Substitutions in a nanobody against antitoxin HicB

The target is antitoxin HicB from an Actinomycetes bacterium.

Target sequence: MKRRVWEATARQVGKFWYIQIEGVRGSTQGRSVKEIDVMVRDYISIMTETAPDSFDVNMQLLLPDDVAATLKRAGELRDIADTARKEAAAESRRAAKALRASGLTVRDIGAALGVSFQRAHQLVRG

Starting nanobody sequence: QVQLVESGGGSVQAGGSLRLSCAASGQTSSLQMMGWFRQAPGKEREGVAALFLIKDRAYYADSVKGRFTVSLDNAKNTVYLQMNSLKPEDTALYYCAARKSYYRWSSDTELYDYWGQGTQVTVSA

The predicted pose of the binder on its target:
Amino acid sequence: MKRRVWEATARQVGKFWYIQIEGVRGSTQGRSVKEIDVMVRDYISIMTETAPDSFDVNMQLLLPDDVAATLKRAGELRDIADTARKEAAAESRRAAKALRASGLTVRDIGAALGVSFQRAHQLVRG
Amino acid sequence: QVQLVESGGGSVQAGGSLRLSCAASGQTSSLQMMGWFRQAPGKEREGVAALFLIKDRAYYADSVKGRFTVSLDNAKNTVYLQMNSLKPEDTALYYCAARKSYYRWSSDTELYDYWGQGTQVTVSA
């Protein structure tokens, strides 16, 4: 009474996803992630002579190596930007607090730093 | 690599028949589907028929259903297109195509990995 579970891997090459199924000869393909589930079920059904709704499929999508490297670099750049943003915010807070200690109003601090009144208020309190 | 060579084209009067052949050579054990496309002057290349080689399942464009039959001679690595009841609208350059991956019926030429050079079919009124 247990449903068979098929293990499939999908790799994108150009505008198609190519799918290999563990234990099934050959491969199938699809144009989109939604289509590959339909195609995998159709192919398994044909090759094993079973109903396409009589089994489950575990699909693993594989990224190309060059796409994976690009995504890793984008993540590294994002981390650098976050660190720089935190440092810039810290310097802005230091400047706002120094101006406040010198007697400037929050409104004048906003004008001096080129930020809104609301932002200047945040910087002074931070 | 796989090479495809078409033959059997020619001229015929409307209502006649022709049989096209496509002989495959090279690493043919990697092929899963073979099919036929055609291109008339001034028109886009369109799918005609395809065959899933392992299960002997044939697919046809609506315009040729009931008139054309695709089949396989596995011993010769050859796919045939039997064309009956030919019409002038069937006039085109016919291409054999093959691919290593299974897919449902589609006229998208980008799905096919290998192509022949074509054979002309001319149907006169």

Every structure and every effect on binding described here is computed rather than measured.

1. The starting nanobody serves as the template, the best design so far. This candidate carries Asp56→Ser in CDR2 and Lys100→Glu in CDR3. Asp56 has no stable target contact, and Lys100 only grazes target Ser27. Predicted affinity is essentially unchanged, and the template stays. The new residues are just as detached, which probably explains why even a charge reversal is tolerated.

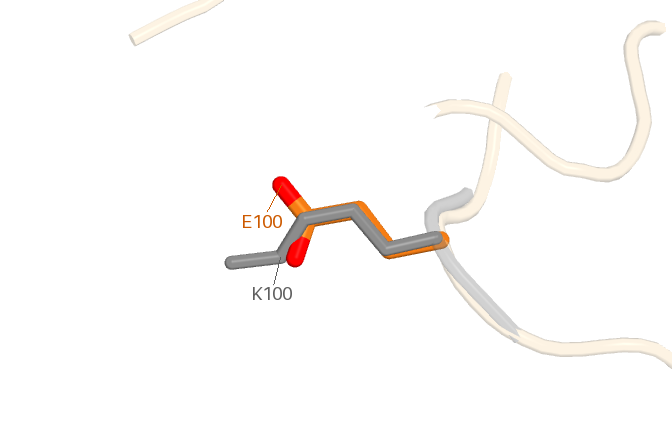
Lys100→Glu, with the old side chain gray and the new one orange; target residues, otherwise blue, are too distant to appear. Dashes in these pictures mark polar contacts in a single prediction; the text goes by what most predictions agree on, which may be fewer bonds.

2. Arg99→Ala, Ser101→Ala and Leu111→Ile all alter CDR3. Arg99 has no lasting contact, Ser101 lies against target Tyr18 and Gln29 and hydrogen-bonds to Ser27, Thr28 and Gln29, and Leu111 rests on target Phe16 and Gln29. Predicted affinity rises, making this the template. Ala99 brushes target Gln29, Ala101 fits against target Tyr18, Thr28 and Gln29, and Ile111 covers target Phe16. The latter two also bond to Gln29 through their backbones. Compact nonpolar groups may suit these target strands, though no substitution can be credited alone.

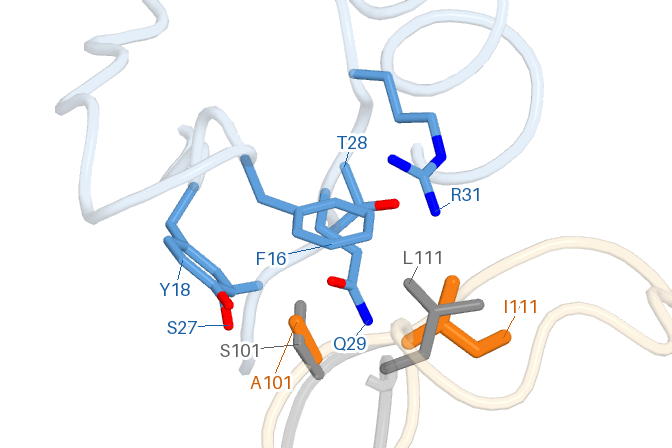
Ser101→Ala and Leu111→Ile beside target Phe16, Tyr18, Thr28 and Gln29.

3. Gln32→Asn in CDR1 accompanies Asp113→Asn in CDR3. Gln32 hydrogen-bonds to target Tyr43, while Asp113 skims target Tyr18. The pair is computed to be favorable and is carried forward. Asn32 bonds to both Tyr43 and the backbone of target Ser27, while Asn113 stays peripheral. The shorter amide may bridge these partners better, although removing the charge at 113 could also contribute.

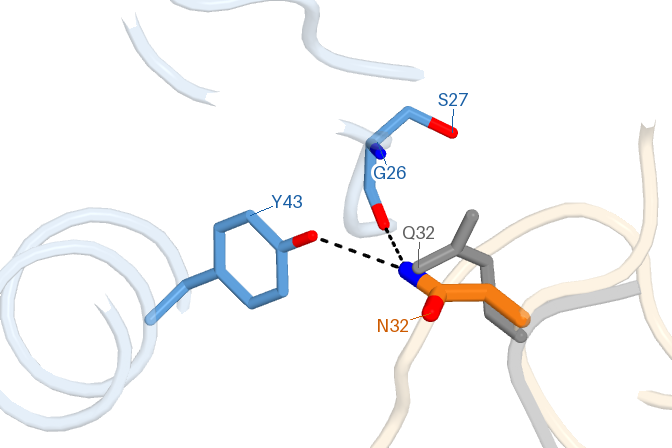
Gln32→Asn with target Gly26, Ser27 and Tyr43.

4. Next come Ile54→Pro in CDR2 and Tyr103→Arg in CDR3. Ile54 touches target Arg25 and Met47. Tyr103 lies against target Gln29, Glu35 and Met39, hydrogen-bonding to Glu35. Predicted affinity falls sharply, and the template stays. Arg103 forms a salt bridge with Glu35 but approaches the positive target Arg31, Pro54 hardly reaches Met47, and binder residues 101 and 102 lose backbone bonds to Gln29. Repulsion and lost packing may both contribute.

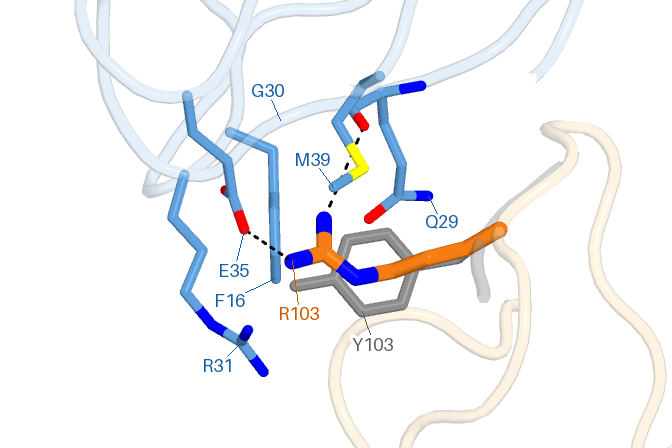
Tyr103→Arg among target Gln29, Arg31, Glu35 and Met39.

5. This candidate combines Arg57→Thr in CDR2 with Tyr102→Leu in CDR3. Arg57 leans on target Ile46. Tyr102 bonds through its backbone to target Ser27, Thr28 and Gln29 and nestles against Thr28, Met39 and Tyr43. The candidate ranks far lower and is dropped. No reliable bound arrangement emerges, so new contacts cannot explain the result. Losing the well-connected tyrosine is a plausible cause.

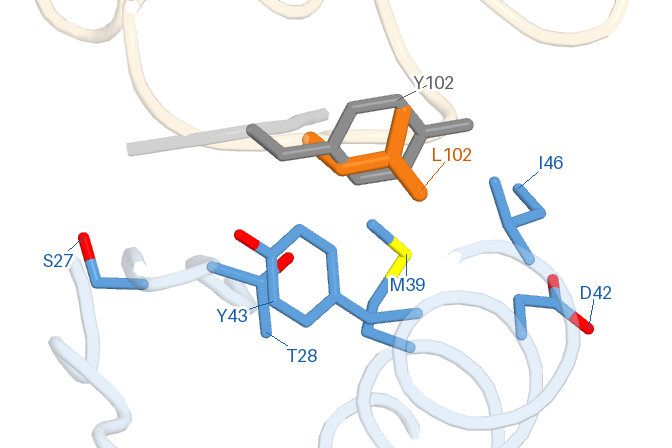
Tyr102→Leu with target Thr28, Met39, Asp42 and Tyr43.

6. Ile54→Ser alone replaces the CDR2 side chain touching target Arg25 and Met47. The predicted effect is neutral, and the template keeps isoleucine. Serine still contacts Met47, so bulk here seems dispensable. This points toward Arg103 as the problem in candidate 4, although proline could impose its own backbone strain.

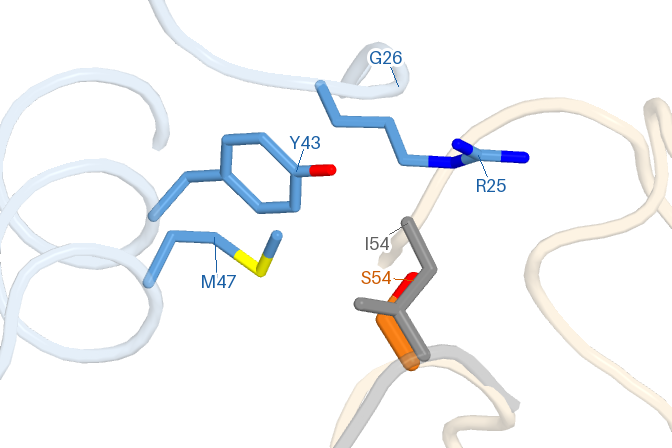
Ile54→Ser near target Arg25 and Met47.

7. Asn32→Lys in CDR1 is paired with Tyr103→Phe in CDR3. Asn32 bonds to target Ser27 and Tyr43, and Tyr103 to target Glu35. The pair is expected to reduce affinity greatly and is not kept. Phe103 preserves the ring's packing but lacks the bonding hydroxyl, and Lys32 merely brushes target Gly26. Binder Arg104 switches its salt bridge from Glu35 to target Asp42. Lost hydrogen bonds at either position could be responsible.

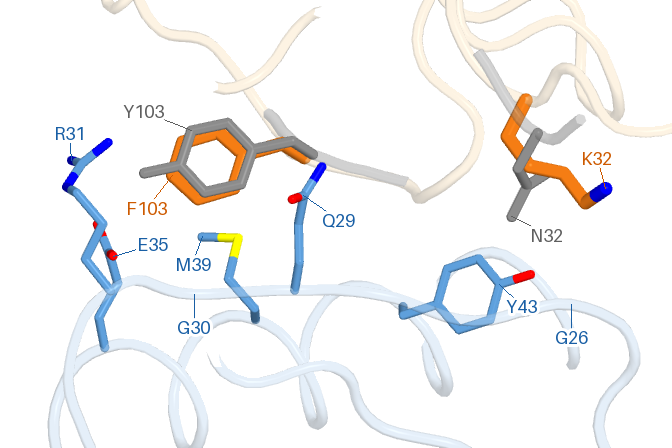
Tyr103→Phe and Asn32→Lys with target Gly26, Glu35, Met39 and Tyr43.

8. Phe52→Leu changes a CDR2 residue lying against Tyr43, Ile46 and Met47 on a target helix. Predicted affinity rises, and leucine joins the template. Leu52 itself retains only Tyr43, but binder Tyr102 gains packing and a hydrogen bond with target Asp42, and binder Ile111 gains packing against target Gln29. The smaller side chain may let CDR3 settle more closely, so a substitution's benefit can lie elsewhere in the interface.

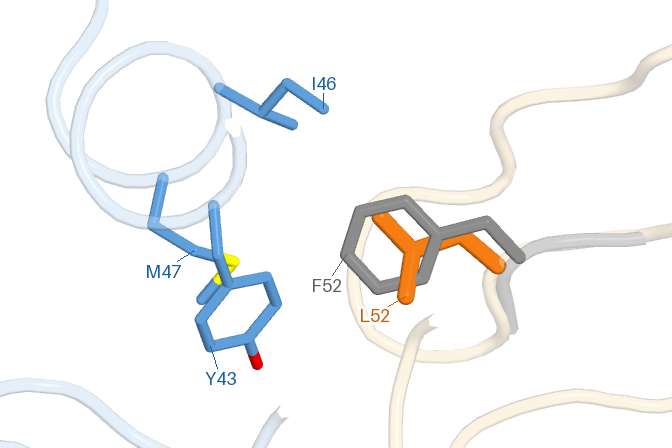
Phe52→Leu facing target Tyr43, Ile46 and Met47.

9. Tyr103→Ile replaces the CDR3 ring that contacts target Gln29, Glu35 and Met39. The predicted effect is strongly negative, so tyrosine stays. Ile103 reaches only Gln29, binder Arg104 again trades Glu35 for target Asp42, and binder Glu110 and Ile111 lose some packing. A short, branched side chain apparently cannot span this surface or support its neighbors.

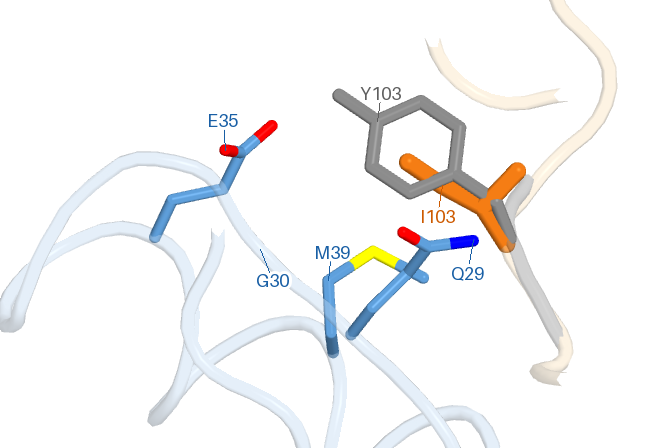
Tyr103→Ile beside target Gln29, Glu35 and Met39.

10. Tyr102→Asn alters the CDR3 residue that now touches target Thr28, Met39, Asp42, Tyr43 and Ile46. It is computed to be highly unfavorable and is discarded. Asn102 keeps backbone bonds to target Ser27 and Thr28, but packs only against Tyr43 and loses the bonds to target Gln29 and Asp42. Tyrosine probably fills the space between strand and helix as a small residue cannot.

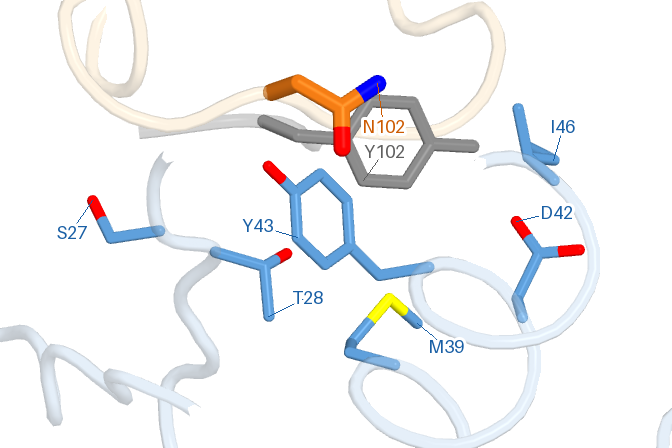
Tyr102→Asn among target Thr28, Met39, Asp42, Tyr43 and Ile46.

11. Asn32→Glu puts an acid at the CDR1 position that bonds to target Tyr43 and the Ser27 backbone. Predicted affinity holds about level, and the template retains asparagine. Glu32 makes both bonds and also rests against target Gly26. Keeping these bonds seems to matter more than exact length or neutrality.

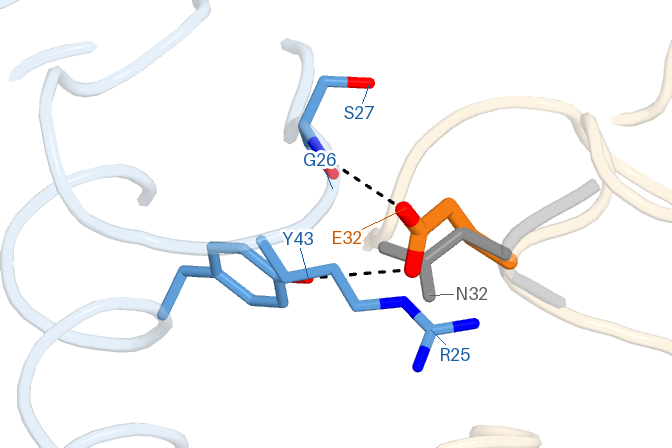
Asn32→Glu with target Gly26, Ser27 and Tyr43.

12. Leu52→Met and Lys55→Asn in CDR2 come with Arg104→Gly in CDR3. Leu52 touches target Tyr43. Lys55 lies along target Ile46 and Met47 and pairs with Glu49, while Arg104 lies on target Met39 and pairs with Glu35. The candidate ranks lower and is set aside. Met52 adds contact with Ile46, but Asn55 and Gly104 scarcely reach the target. Losing their salt bridges and packing likely accounts for the decline, though the effects cannot be separated.

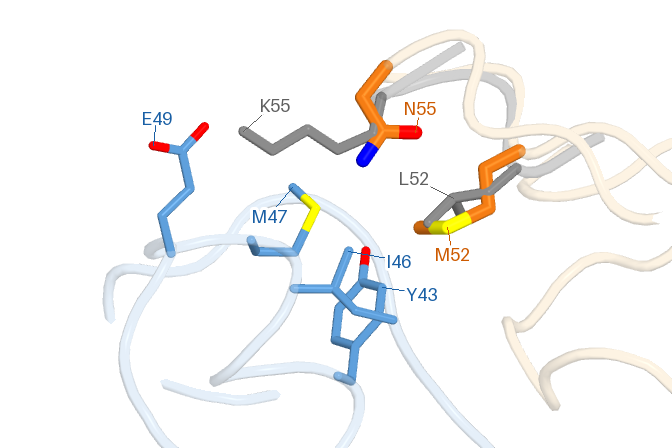
Leu52→Met and Lys55→Asn near target Tyr43, Ile46, Met47 and Glu49.

13. Tyr102→Leu is combined with Asp108→Glu, both in CDR3. Tyr102 spans the target's strand and helix, and Asp108 forms a salt bridge with target Arg31. Predicted affinity falls steeply, leaving the template unchanged. The complex cannot be modelled with confidence, so its contacts are unknown. Leu102, shared with candidate 5, is the likelier cause.

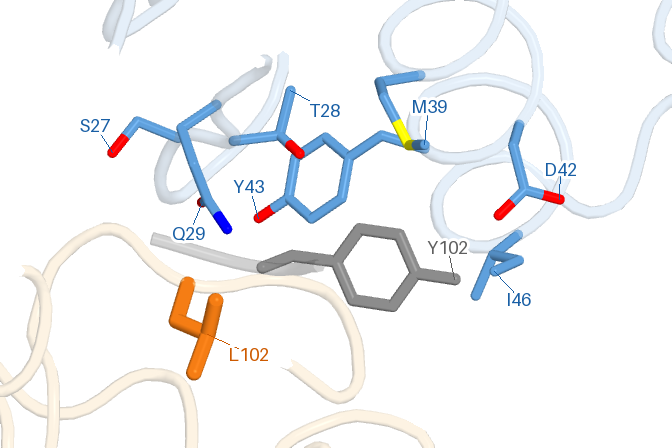
Tyr102→Leu with target Ser27, Gln29, Met39, Asp42 and Tyr43.

14. Tyr103→Arg and Glu110→Asp also lie in CDR3. Tyr103 contacts target Gln29, Glu35 and Met39, while Glu110 pairs with target Lys15 and Arg31 and touches Phe16. The candidate ranks much lower and is not adopted. Arg103 again pairs with Glu35 while sitting near Arg31, Asp110 loses the Arg31 bridge, and binder residues 101 and 102 shed contacts. The resemblance to candidate 4 suggests that arginine fits poorly here despite its salt bridge.

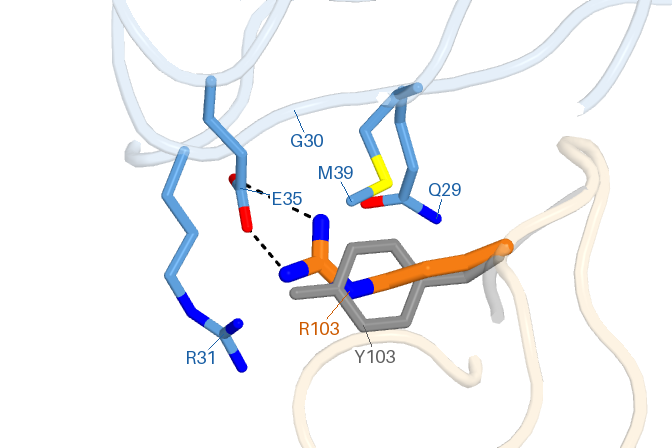
Tyr103→Arg beside target Gln29, Arg31, Glu35 and Met39.

15. Asn32→Leu, Lys55→Arg and Ile111→Leu alter CDR1, CDR2 and CDR3 respectively. Asn32 bonds to target Ser27 and Tyr43, Lys55 pairs with target Glu49, and Ile111 contacts target Phe16 and Gln29. Together they are expected to reduce affinity substantially, and the template stands. Leu32 touches target Gly26 without hydrogen bonding, Arg55 exchanges the salt bridge for a bond to the target Met47 backbone, and Leu111 keeps the same contacts. The lost polar interactions are the likeliest explanation.

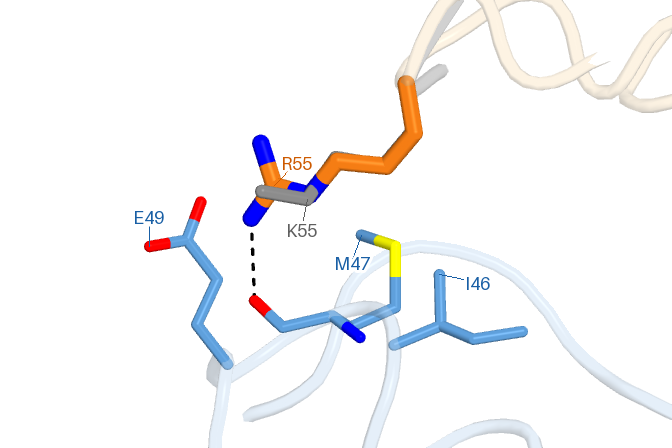
Lys55→Arg with target Ile46, Met47 and Glu49.

The best design overall is candidate 8, carrying Gln32→Asn, Phe52→Leu, Arg99→Ala, Ser101→Ala, Leu111→Ile and Asp113→Asn. It ranks far higher than the starting nanobody, and its interface is predicted with confidence.

Final sequence: QVQLVESGGGSVQAGGSLRLSCAASGQTSSLNMMGWFRQAPGKEREGVAALLLIKDRAYYADSVKGRFTVSLDNAKNTVYLQMNSLKPEDTALYYCAAAKAYYRWSSDTEIYNYWGQGTQVTVSA

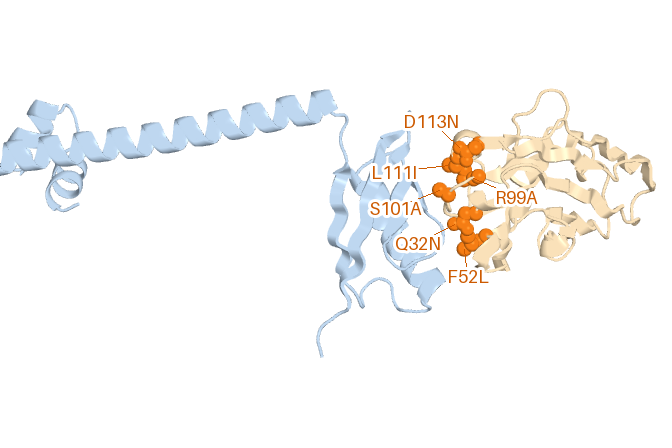
The whole final complex, with the target pale blue, the binder pale orange and the substituted side chains as orange spheres.

The predictions favor a binder built around two CDR3 tyrosines. Tyr102 pairs its backbone with target Ser27 and Gln29 while its ring meets the helix and bonds to target Asp42. Tyr103 covers target Gln29 and Met39 and bonds to Glu35. Every candidate replacing either ranks far lower, so smaller residues at both positions are best avoided, as is arginine at 103, close to target Arg31.

Around this core, the predictions favor a side chain at binder position 32 that bonds to target Ser27 and Tyr43, as asparagine and glutamate do and lysine and leucine do not. Leucine is preferred to phenylalanine at 52, and alanines at 99 and 101 with isoleucine at 111 are favored as a group. Salt bridges appear worth preserving: binder Lys55 and Arg104 with target Glu49 and Glu35, and binder Asp108 and Glu110 with target Arg31 and Lys15. Binder positions 54, 56 and 100 tolerate some change, with no predicted gain.